Interviewer: The target is a peptidase from Prevotellaceae.

Target sequence: MKQETQDKLKQIKGRFRLMMNGMASQSMREKGLGYSINWGVSLPTLKTLAEEYGKDYELAIELWKENIRECKILATLIMPPADMLPDLACLWVSQVPNQEIAAMVSFNLFQYIEDAKDLAFKWLASESELVQMCGYNVLSRLFMRGDTLDFREINELFDQAKAALESGSLSLQHAVVNMLLRFCSISDEYNKITKSAFKSYDLDIF

Starting minibinder sequence: SRWRRRFRRLTLRAADAADRWIDHGDQEGLIAALRRLADYLGSLRARLRRAISAVREPGGVAEVQNELAHIVLHPPRRR

This is the structural model for those sequences.
Amino acid sequence: MKQETQDKLKQIKGRFRLMMNGMASQSMREKGLGYSINWGVSLPTLKTLAEEYGKDYELAIELWKENIRECKILATLIMPPADMLPDLACLWVSQVPNQEIAAMVSFNLFQYIEDAKDLAFKWLASESELVQMCGYNVLSRLFMRGDTLDFREINELFDQAKAALESGSLSLQHAVVNMLLRFCSISDEYNKITKSAFKSYDLDIF
Amino acid sequence: SRWRRRFRRLTLRAADAADRWIDHGDQEGLIAALRRLADYLGSLRARLRRAISAVREPGGVAEVQNELAHIVLHPPRRR
Repeated sequence: MKQETQDKLKQIKGRFRLMMNGMASQSMREKGLGYSINWGVSLPTLKTLAEEYGKDYELAIELWKENIRECKILATLIMPPADMLPDLACLWVSQVPNQEIAAMVSFNLFQYIEDAKDLAFKWLASESELVQMCGYNVLSRLFMRGDTLDFREINELFDQAKAALESGSLSLQHAVVNMLLRFCSISDEYNKITKSAFKSYDLDIF
Repeated sequence: SRWRRRFRRLTLRAADAADRWIDHGDQEGLIAALRRLADYLGSLRARLRRAISAVREPGGVAEVQNELAHIVLHPPRRR
């Protein structure tokens, strides 16, 4: 690790100590978010810090290694997406600790990497609930931008989404619903085929 | 039906506002969108009040996402 990166990491951790919000930290623990350490720093504050430090691959790697909520969120904001290879993305997705980080890493980082769609489909097939959630989170953002799928991809997506809706996991079901909401918004055609395919689930997204 | 189309539109606006909140920190925009949805159908008021409280808290992303998706998973009846 370069001395500059080590100095930045120490500075950042010191700044988190000054920004700590004990009430927010306690509230997250009571809700069971499952962090080893969380300092209660707000998302707007973390985004401001990310703008200050800028994209920095080595710093992002070191921040992500920390079992600290604020470090992981900051890592997702400063990792340059163009430099993140698929093997590293697969490593990070396997280390996602909860639904908040699943949203943060997917929305701040994974949606922007070159292989985003292919990785998302790989992650939908994972046995891990959190990995699947990241896949649905990435796809939801790609659909918000109007990205489309061919018929083979739609068939695979619908098959995986049906299995996820039947899984009994409320968090995973919510990720699927958010993704379907965005998919349906692409066009009237996508809305109609989704309504037909998911008719038995009585979802209010059509 | 006109009721269902308006409800879906308000739900989409709340989802868009949640994305802006996550991306840019626009708390007031999301709170306004959630209030409009709660005003449209009072049976959602308690649920949306919980979501509004979560917007103001660090770490509220999961709770807000879950509350919005729950509305779609368990659609309210028009009463």

Designer: All the structures, and the effect of every sequence change, come from computer prediction rather than measurement.

Interviewer: In the binder's first helix, Ala15 makes a backbone hydrogen bond to the target's Arg182. What does p.Ala15Glu do?

Designer: It comes out ahead in the prediction and becomes the running best. Glu15 hydrogen bonds to the target's His174, which a methyl group cannot do. The binder's Gln65 also gains a hydrogen bond to the target's Gln99, while its Asn66 lets go of His174, so the benefit may include some resettling nearby.

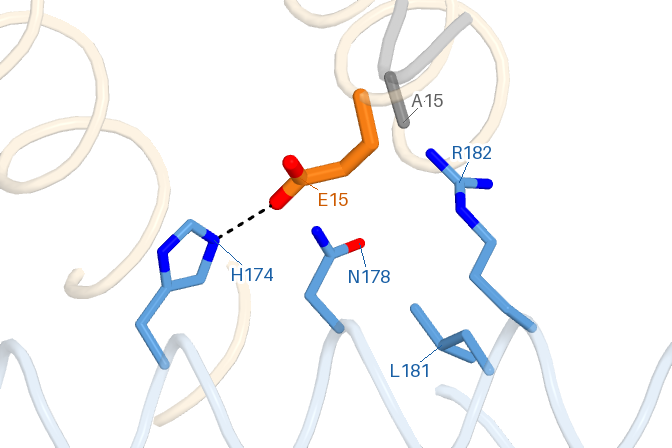
The p.Ala15Glu site with target His174, Asn178, Leu181 and Arg182, showing the old side chain in gray, the new one in orange and target residues in blue. Each close-up shows one of several predicted models, with close polar atoms joined by dashes; some don't hold up in repeat predictions, and the text doesn't count them.

Interviewer: What about p.Glu15Lys, which reverses the charge of that new partner for His174?

Designer: Predicted binding is weaker, so Glu15 stays. Lysine touches the target's Asn178 and Leu181 and makes a backbone hydrogen bond to Arg182, but loses the bond to His174. A positive charge may also be unwelcome so near an arginine.

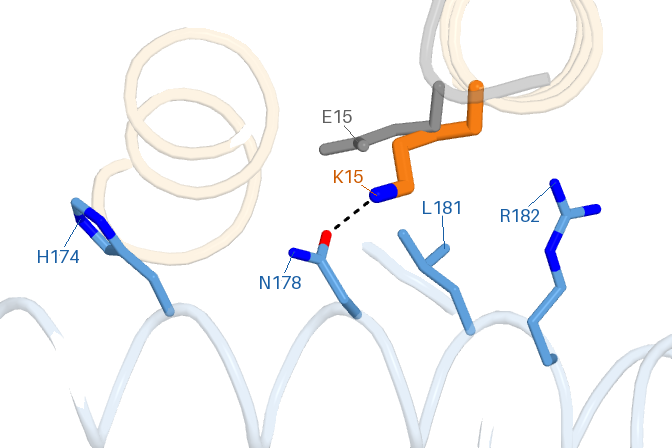
Close-up of p.Glu15Lys among the target's His174, Asn178, Leu181 and Arg182.

Interviewer: And p.Glu15Gln, giving the residue that bonds to His174 a similar shape without the charge?

Designer: It scores below the running best. Gln15 rests against the target's Leu181 and makes no hydrogen bond to His174. Taken with lysine, this suggests that the carboxylate matters, and that a long polar side chain is not enough.

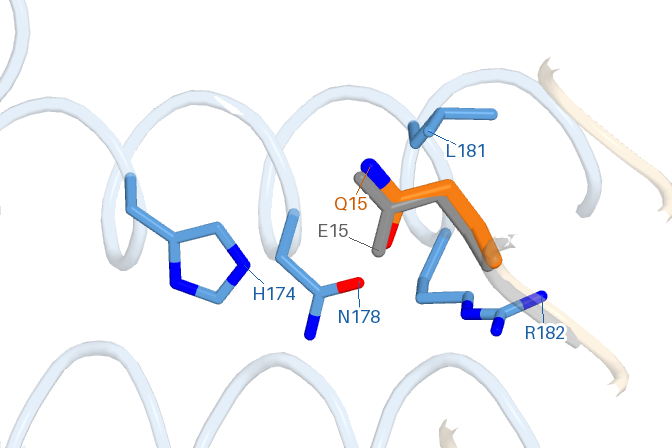
The p.Glu15Gln change, drawn with target residues His174, Asn178, Leu181 and Arg182.

Interviewer: In the binder's fourth helix, Val72 sits against the target's Val177 and Ile205. How does p.Val72Ser fare?

Designer: It falls far behind in the prediction. Serine only grazes Val177 and Asp204 on the target. Valine's branched hydrocarbon probably covers a hydrophobic patch that a small, polar side chain leaves exposed.

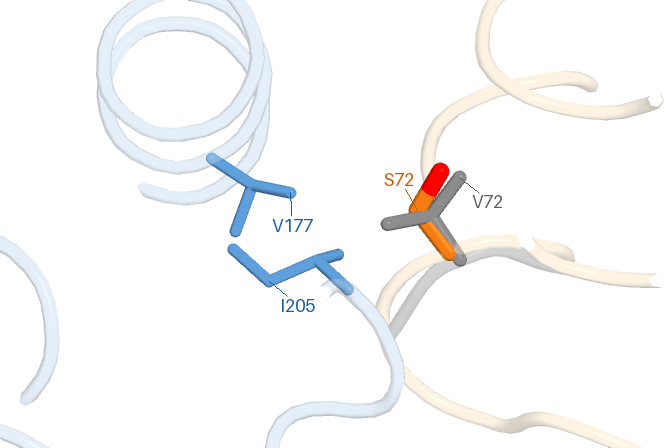
Close-up of p.Val72Ser beside the target's Val177 and Ile205.

Interviewer: The binder's Gln65 hydrogen bonds to the target's Gln99 and lies against His174. What happens with p.Gln65Asp?

Designer: It is predicted to be strongly deleterious. The mutant has no reliable placement on the target, so I cannot describe new contacts. Aspartate is shorter, is charged and lacks the amide's hydrogen bond donor, and any of these differences could be responsible.

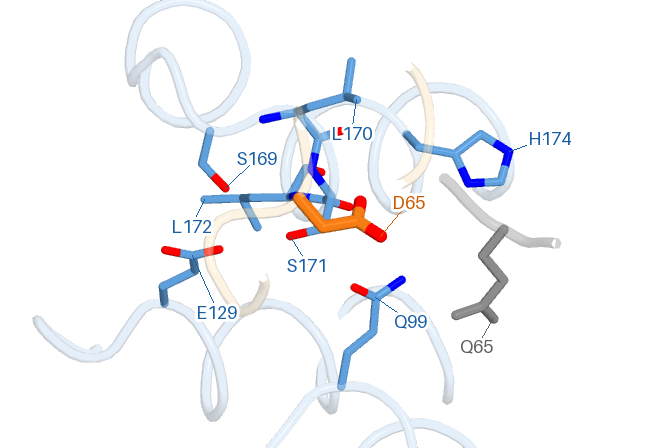
The p.Gln65Asp mutant laid onto the earlier design's pose, with target residues including Gln99, Leu170, Ser171 and His174.

Interviewer: One turn along, the binder's Ala69 nestles against the target's Leu170 and His174. What of p.Ala69Gln?

Designer: Predicted binding is much weaker, and the model cannot settle on how the two proteins meet. Alanine may mark a point of close approach, with little room for a long polar side chain.

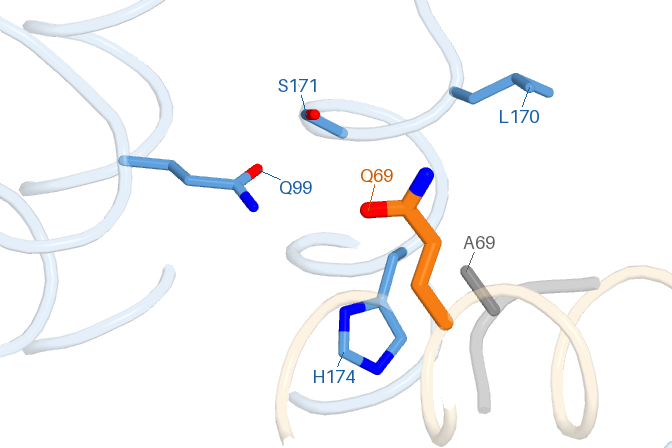
The site of p.Ala69Gln, with the target's Gln99, Leu170, Ser171 and His174.

Interviewer: Then p.Ala69Asn puts a shorter amide in place of that same alanine by Leu170 and His174.

Designer: This mutant also scores far below the running best, again without a trustworthy bound arrangement. Both amides are larger and more polar than alanine, and less favorable in a helix, so I cannot separate those effects. Ala69 stays.

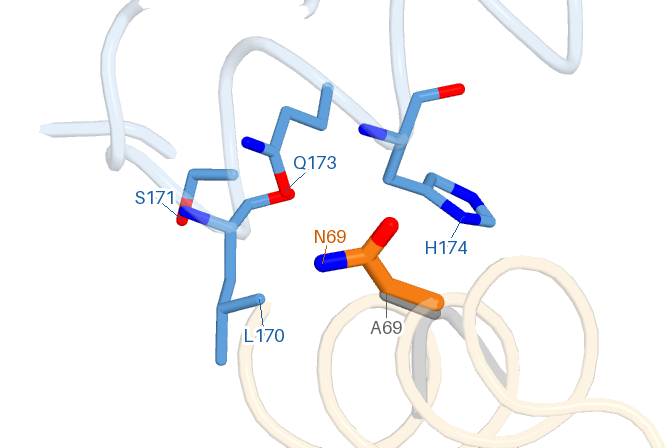
Close-up of p.Ala69Asn with target Leu170, Ser171, Gln173 and His174.

Interviewer: Back in the first helix, the binder's Asp19 forms salt bridges with the target's Arg141 and Arg182. What does p.Asp19Tyr do?

Designer: It is predicted to strengthen binding, and joins Glu15 in the running best. Tyr19 lies against the target's Phe107, Met144 and both arginines, and hydrogen bonds to Ser140. Covering this partly hydrophobic surface seems to be worth more than the salt bridges, whose charges must shed water to pair up.

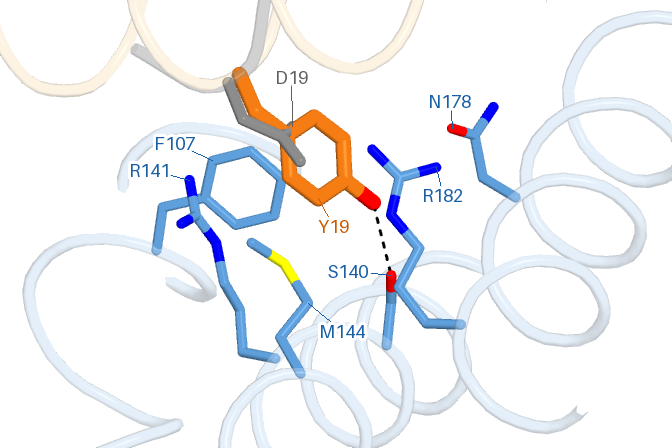
The p.Asp19Tyr change amid the target's Phe107, Ser140, Arg141, Met144 and Arg182.

Interviewer: With Tyr19 touching Phe107, Ser140, Met144 and the two arginines, what comes of p.Tyr19Val?

Designer: Valine comes out ahead in the prediction, so the running best now carries Glu15 and Val19. It touches only the target's Met144, while elsewhere the binder's Arg8 gains a salt bridge to Asp204 and its Val61 regains contact with Met104. Both replacements for aspartate suggest a preference for an uncharged, hydrophobic side chain. The smaller one may let the binder seat better, despite touching less itself.

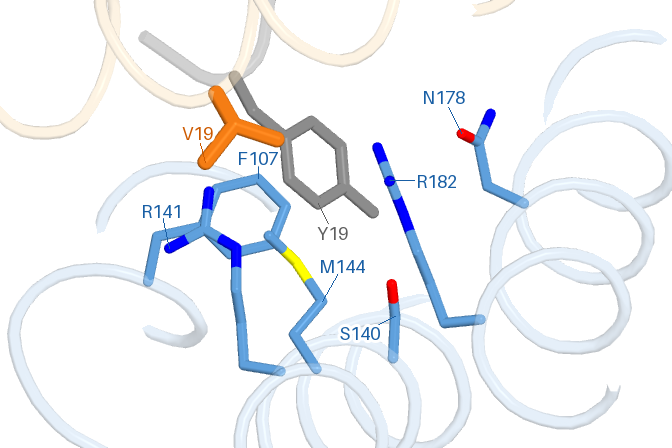
Close-up of p.Tyr19Val with target Phe107, Ser140, Arg141, Met144 and Arg182.

Interviewer: The binder's Phe7, also in the first helix, has no consistent contact with the target. How about p.Phe7Lys?

Designer: The change is predicted to be deleterious. Lys7 forms a salt bridge with the target's Asp204, but the binder's Arg8 loses its own, and Glu15 loses a hydrogen bond it makes to Asn178 in the running best. The new ion pair may simply displace an existing one.

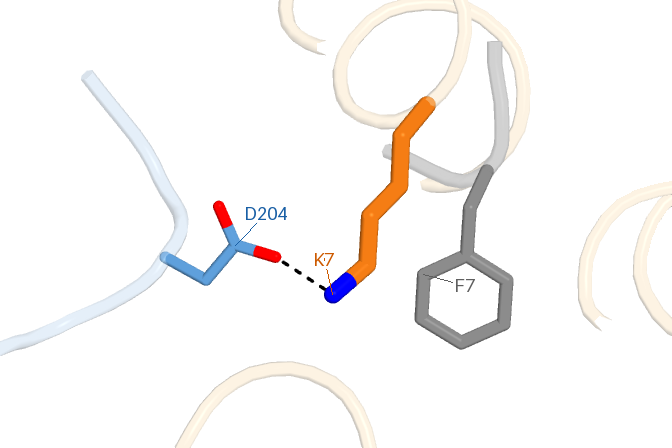
The p.Phe7Lys change next to the target's Asp204.

Interviewer: Gly59, in a binder loop, only brushes the target's Met28, Leu33, Arg69 and Glu100. What is the effect of p.Gly59Trp?

Designer: It scores far below the running best. Tryptophan leans on the target's Ala24, Ser27 and Met28, but the binder's first helix loses its contacts from Arg8 to Asp204, Leu12 to Leu181 and Glu15 to Asn178. The ring may push the binder out of position, or the loop may need glycine's flexibility.

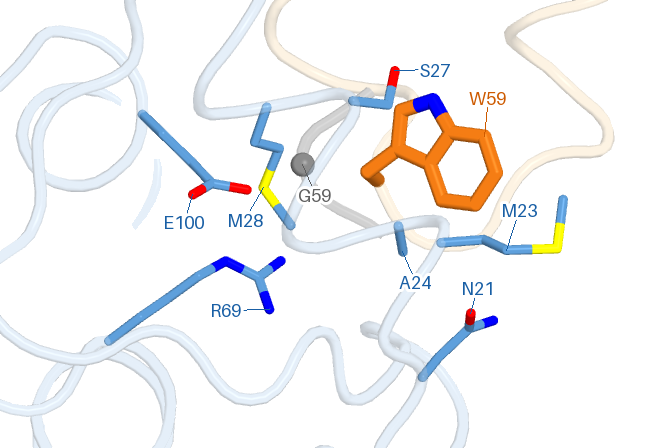
Close-up of p.Gly59Trp with target residues including Ala24, Ser27, Met28, Arg69 and Glu100.

Interviewer: In the fourth helix, the binder's Ala62 touches the target's Gln99. What about p.Ala62Tyr?

Designer: Predicted binding is weaker. Tyr62 touches the target's Leu33 and Gln99 and hydrogen bonds to the backbone of Lys31. However, the binder's Gln65 loses its bond to Gln99, and Arg8 and Leu12 lose contacts too. Making room for the ring probably costs more than it adds.

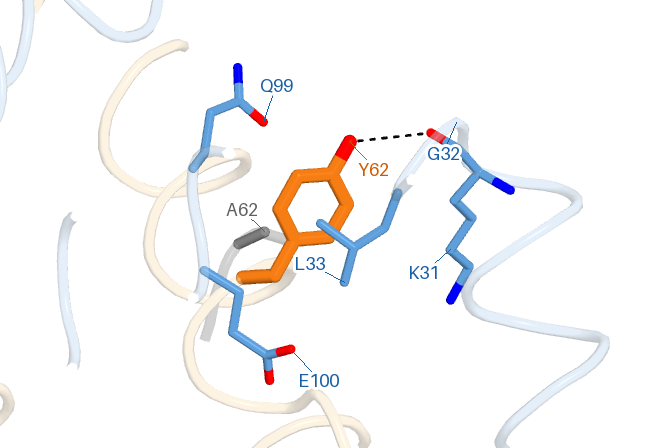
The p.Ala62Tyr change with the target's Lys31, Gly32, Leu33, Gln99 and Glu100.

Interviewer: Arg49, in the binder's third helix, makes no lasting contact with the target. What happens with p.Arg49Asp?

Designer: It is predicted to weaken binding greatly, and no dependable complex emerges. Interface contacts do not explain this. Reversing the charge or introducing a poor helix former might disturb the binder's own fold, but that is a guess.

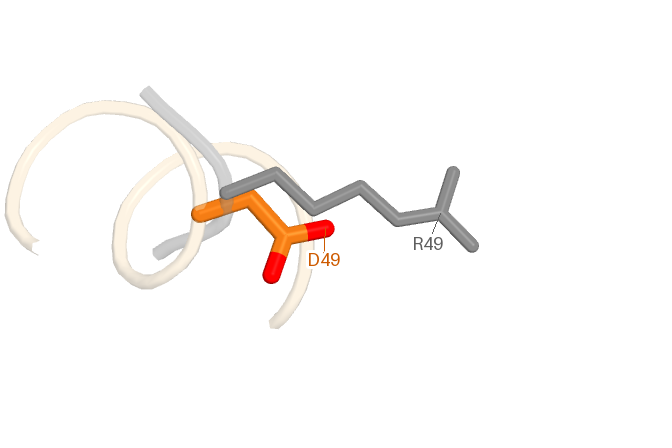
The site of p.Arg49Asp, with no target residue close enough to be drawn.

Interviewer: Leu12, in the binder's first helix, rests on the target's Leu181. How does p.Leu12Gln compare?

Designer: It comes out far behind in the prediction. Glutamine still touches Leu181, but the binder's Glu15 loses its bond to Asn178, and contacts from Val61 and Leu73 also drop away. An amide is probably a poor substitute in a hydrophobic pairing of two leucines, even when it reaches the same partner.

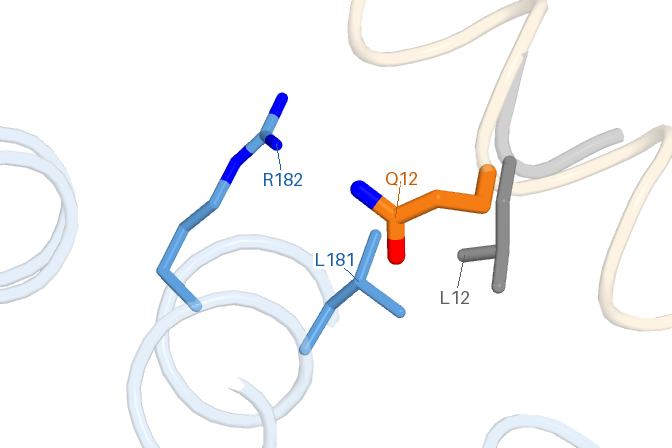
Close-up of p.Leu12Gln by the target's Leu181 and Arg182.

Interviewer: Further along that helix, the binder's Asp23 forms a salt bridge with the target's Arg141. What does p.Asp23Tyr do?

Designer: Predicted binding is much weaker. Tyr23 lies against the target's Asn108 and Tyr112 and makes a backbone hydrogen bond to Lys47. The salt bridge goes, as does the contact between the binder's Val19 and Met144. A bulky, uncharged ring may be a poor match near Arg141 and Lys47.

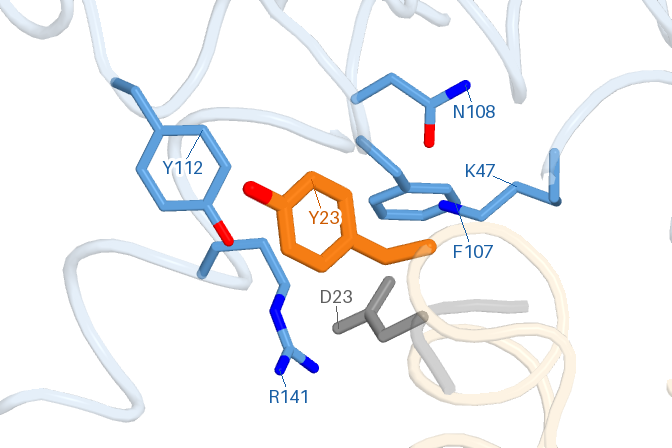
The p.Asp23Tyr change with target Lys47, Phe107, Asn108, Tyr112 and Arg141.

Interviewer: The binder's Asp16 has a salt bridge to the target's Arg182. What about p.Asp16Gly?

Designer: That is predicted to be strongly deleterious. Glycine hardly reaches Arg182, and the binder's Val61 and Leu73 lose contacts as well. The change removes a charge pair and probably loosens the helix, so both may contribute.

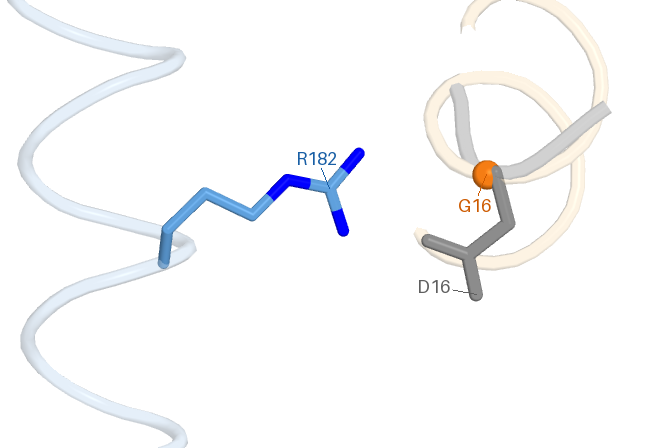
Close-up of p.Asp16Gly opposite the target's Arg182.

Interviewer: His70, in the binder's fourth helix, sits against the target's Leu170. How does p.His70Phe fare?

Designer: The mutant scores below the running best. Phenylalanine keeps the Leu170 contact, while the first helix rearranges, with the binder's Phe7 meeting the target's Asp204 and Ile205, and Arg8 and Glu15 losing their bonds to Asp204 and Asn178. The local contacts do not show why a more hydrophobic ring does worse.

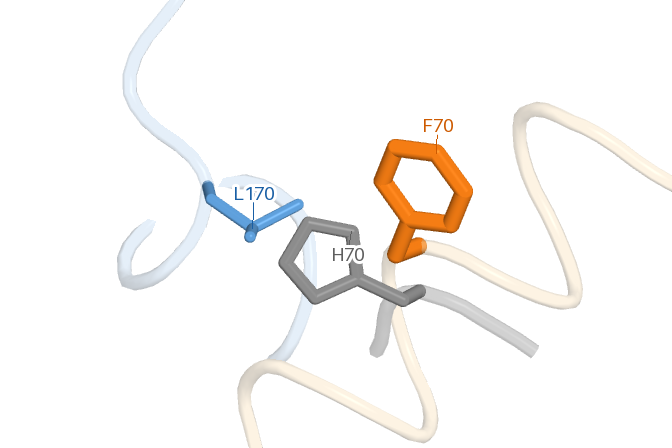
The p.His70Phe change beside the target's Leu170.

Interviewer: Returning to the binder's Asp23 and its salt bridge with Arg141, what does p.Asp23Glu do?

Designer: It is predicted to be neutral, so Asp23 stays. Glu23 gives up the bridge, but hydrogen bonds to the target's Gln111 and Tyr112, touches Phe107 and makes a backbone bond to Lys47. Like tyrosine, it costs the contacts from Arg8 to Asp204 and Val19 to Met144, so those losses alone cannot explain tyrosine's result. An acidic side chain with polar partners seems to matter more than this particular bridge.

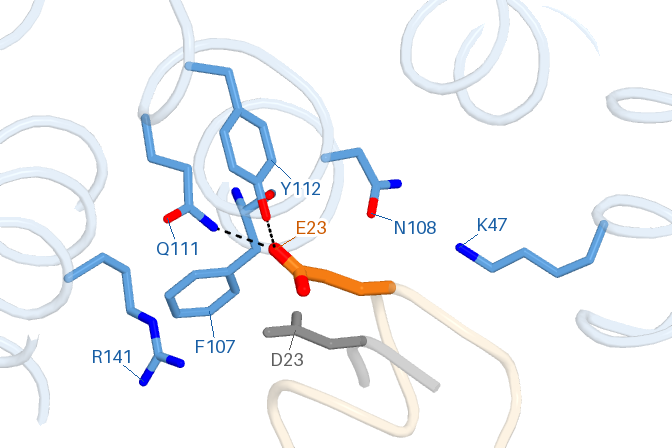
Close-up of p.Asp23Glu with target Lys47, Phe107, Asn108, Gln111, Tyr112 and Arg141.

Interviewer: Which design is the best overall?

Designer: The one carrying p.Ala15Glu and p.Asp19Val. It comes out far ahead of the starting design in the prediction, with a confidently modelled interface.

Final sequence: SRWRRRFRRLTLRAEDAAVRWIDHGDQEGLIAALRRLADYLGSLRARLRRAISAVREPGGVAEVQNELAHIVLHPPRRR

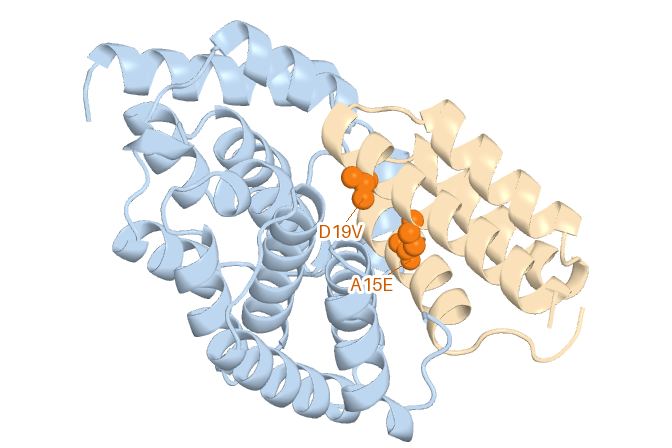
The whole final complex, with the target in pale blue, the binder in pale orange and the side chains changed by p.Ala15Glu and p.Asp19Val as orange spheres.

Interviewer: What does this target want from a binder?

Designer: The predictions favor an interface carried by the binder's first and fourth helices. On the first, they favor hydrophobic Leu12 against the target's Leu181, acidic Glu15 bonding to His174 and Asn178, and Asp16 paired with Arg182. Position 19 does best with a compact hydrophobic side chain against Met144, and position 23 accepts either acid.

On the fourth helix, they favor Gln65's neutral amide facing the target's Gln99, small alanines at 62 and 69, histidine over phenylalanine at 70, and hydrophobic Val72 against Val177. The loop does better with Gly59 than with tryptophan.

They disfavor polar replacements at 12, 69 and 72, large rings at 23, 59 and 62, glycine at 16, lysine at 7, lysine or glutamine at 15, and aspartate at 65 or even at 49, away from the interface. Above all, they favor side chains that suit the local chemistry while preserving the fit of both helices, since added contacts at one position often come with losses elsewhere.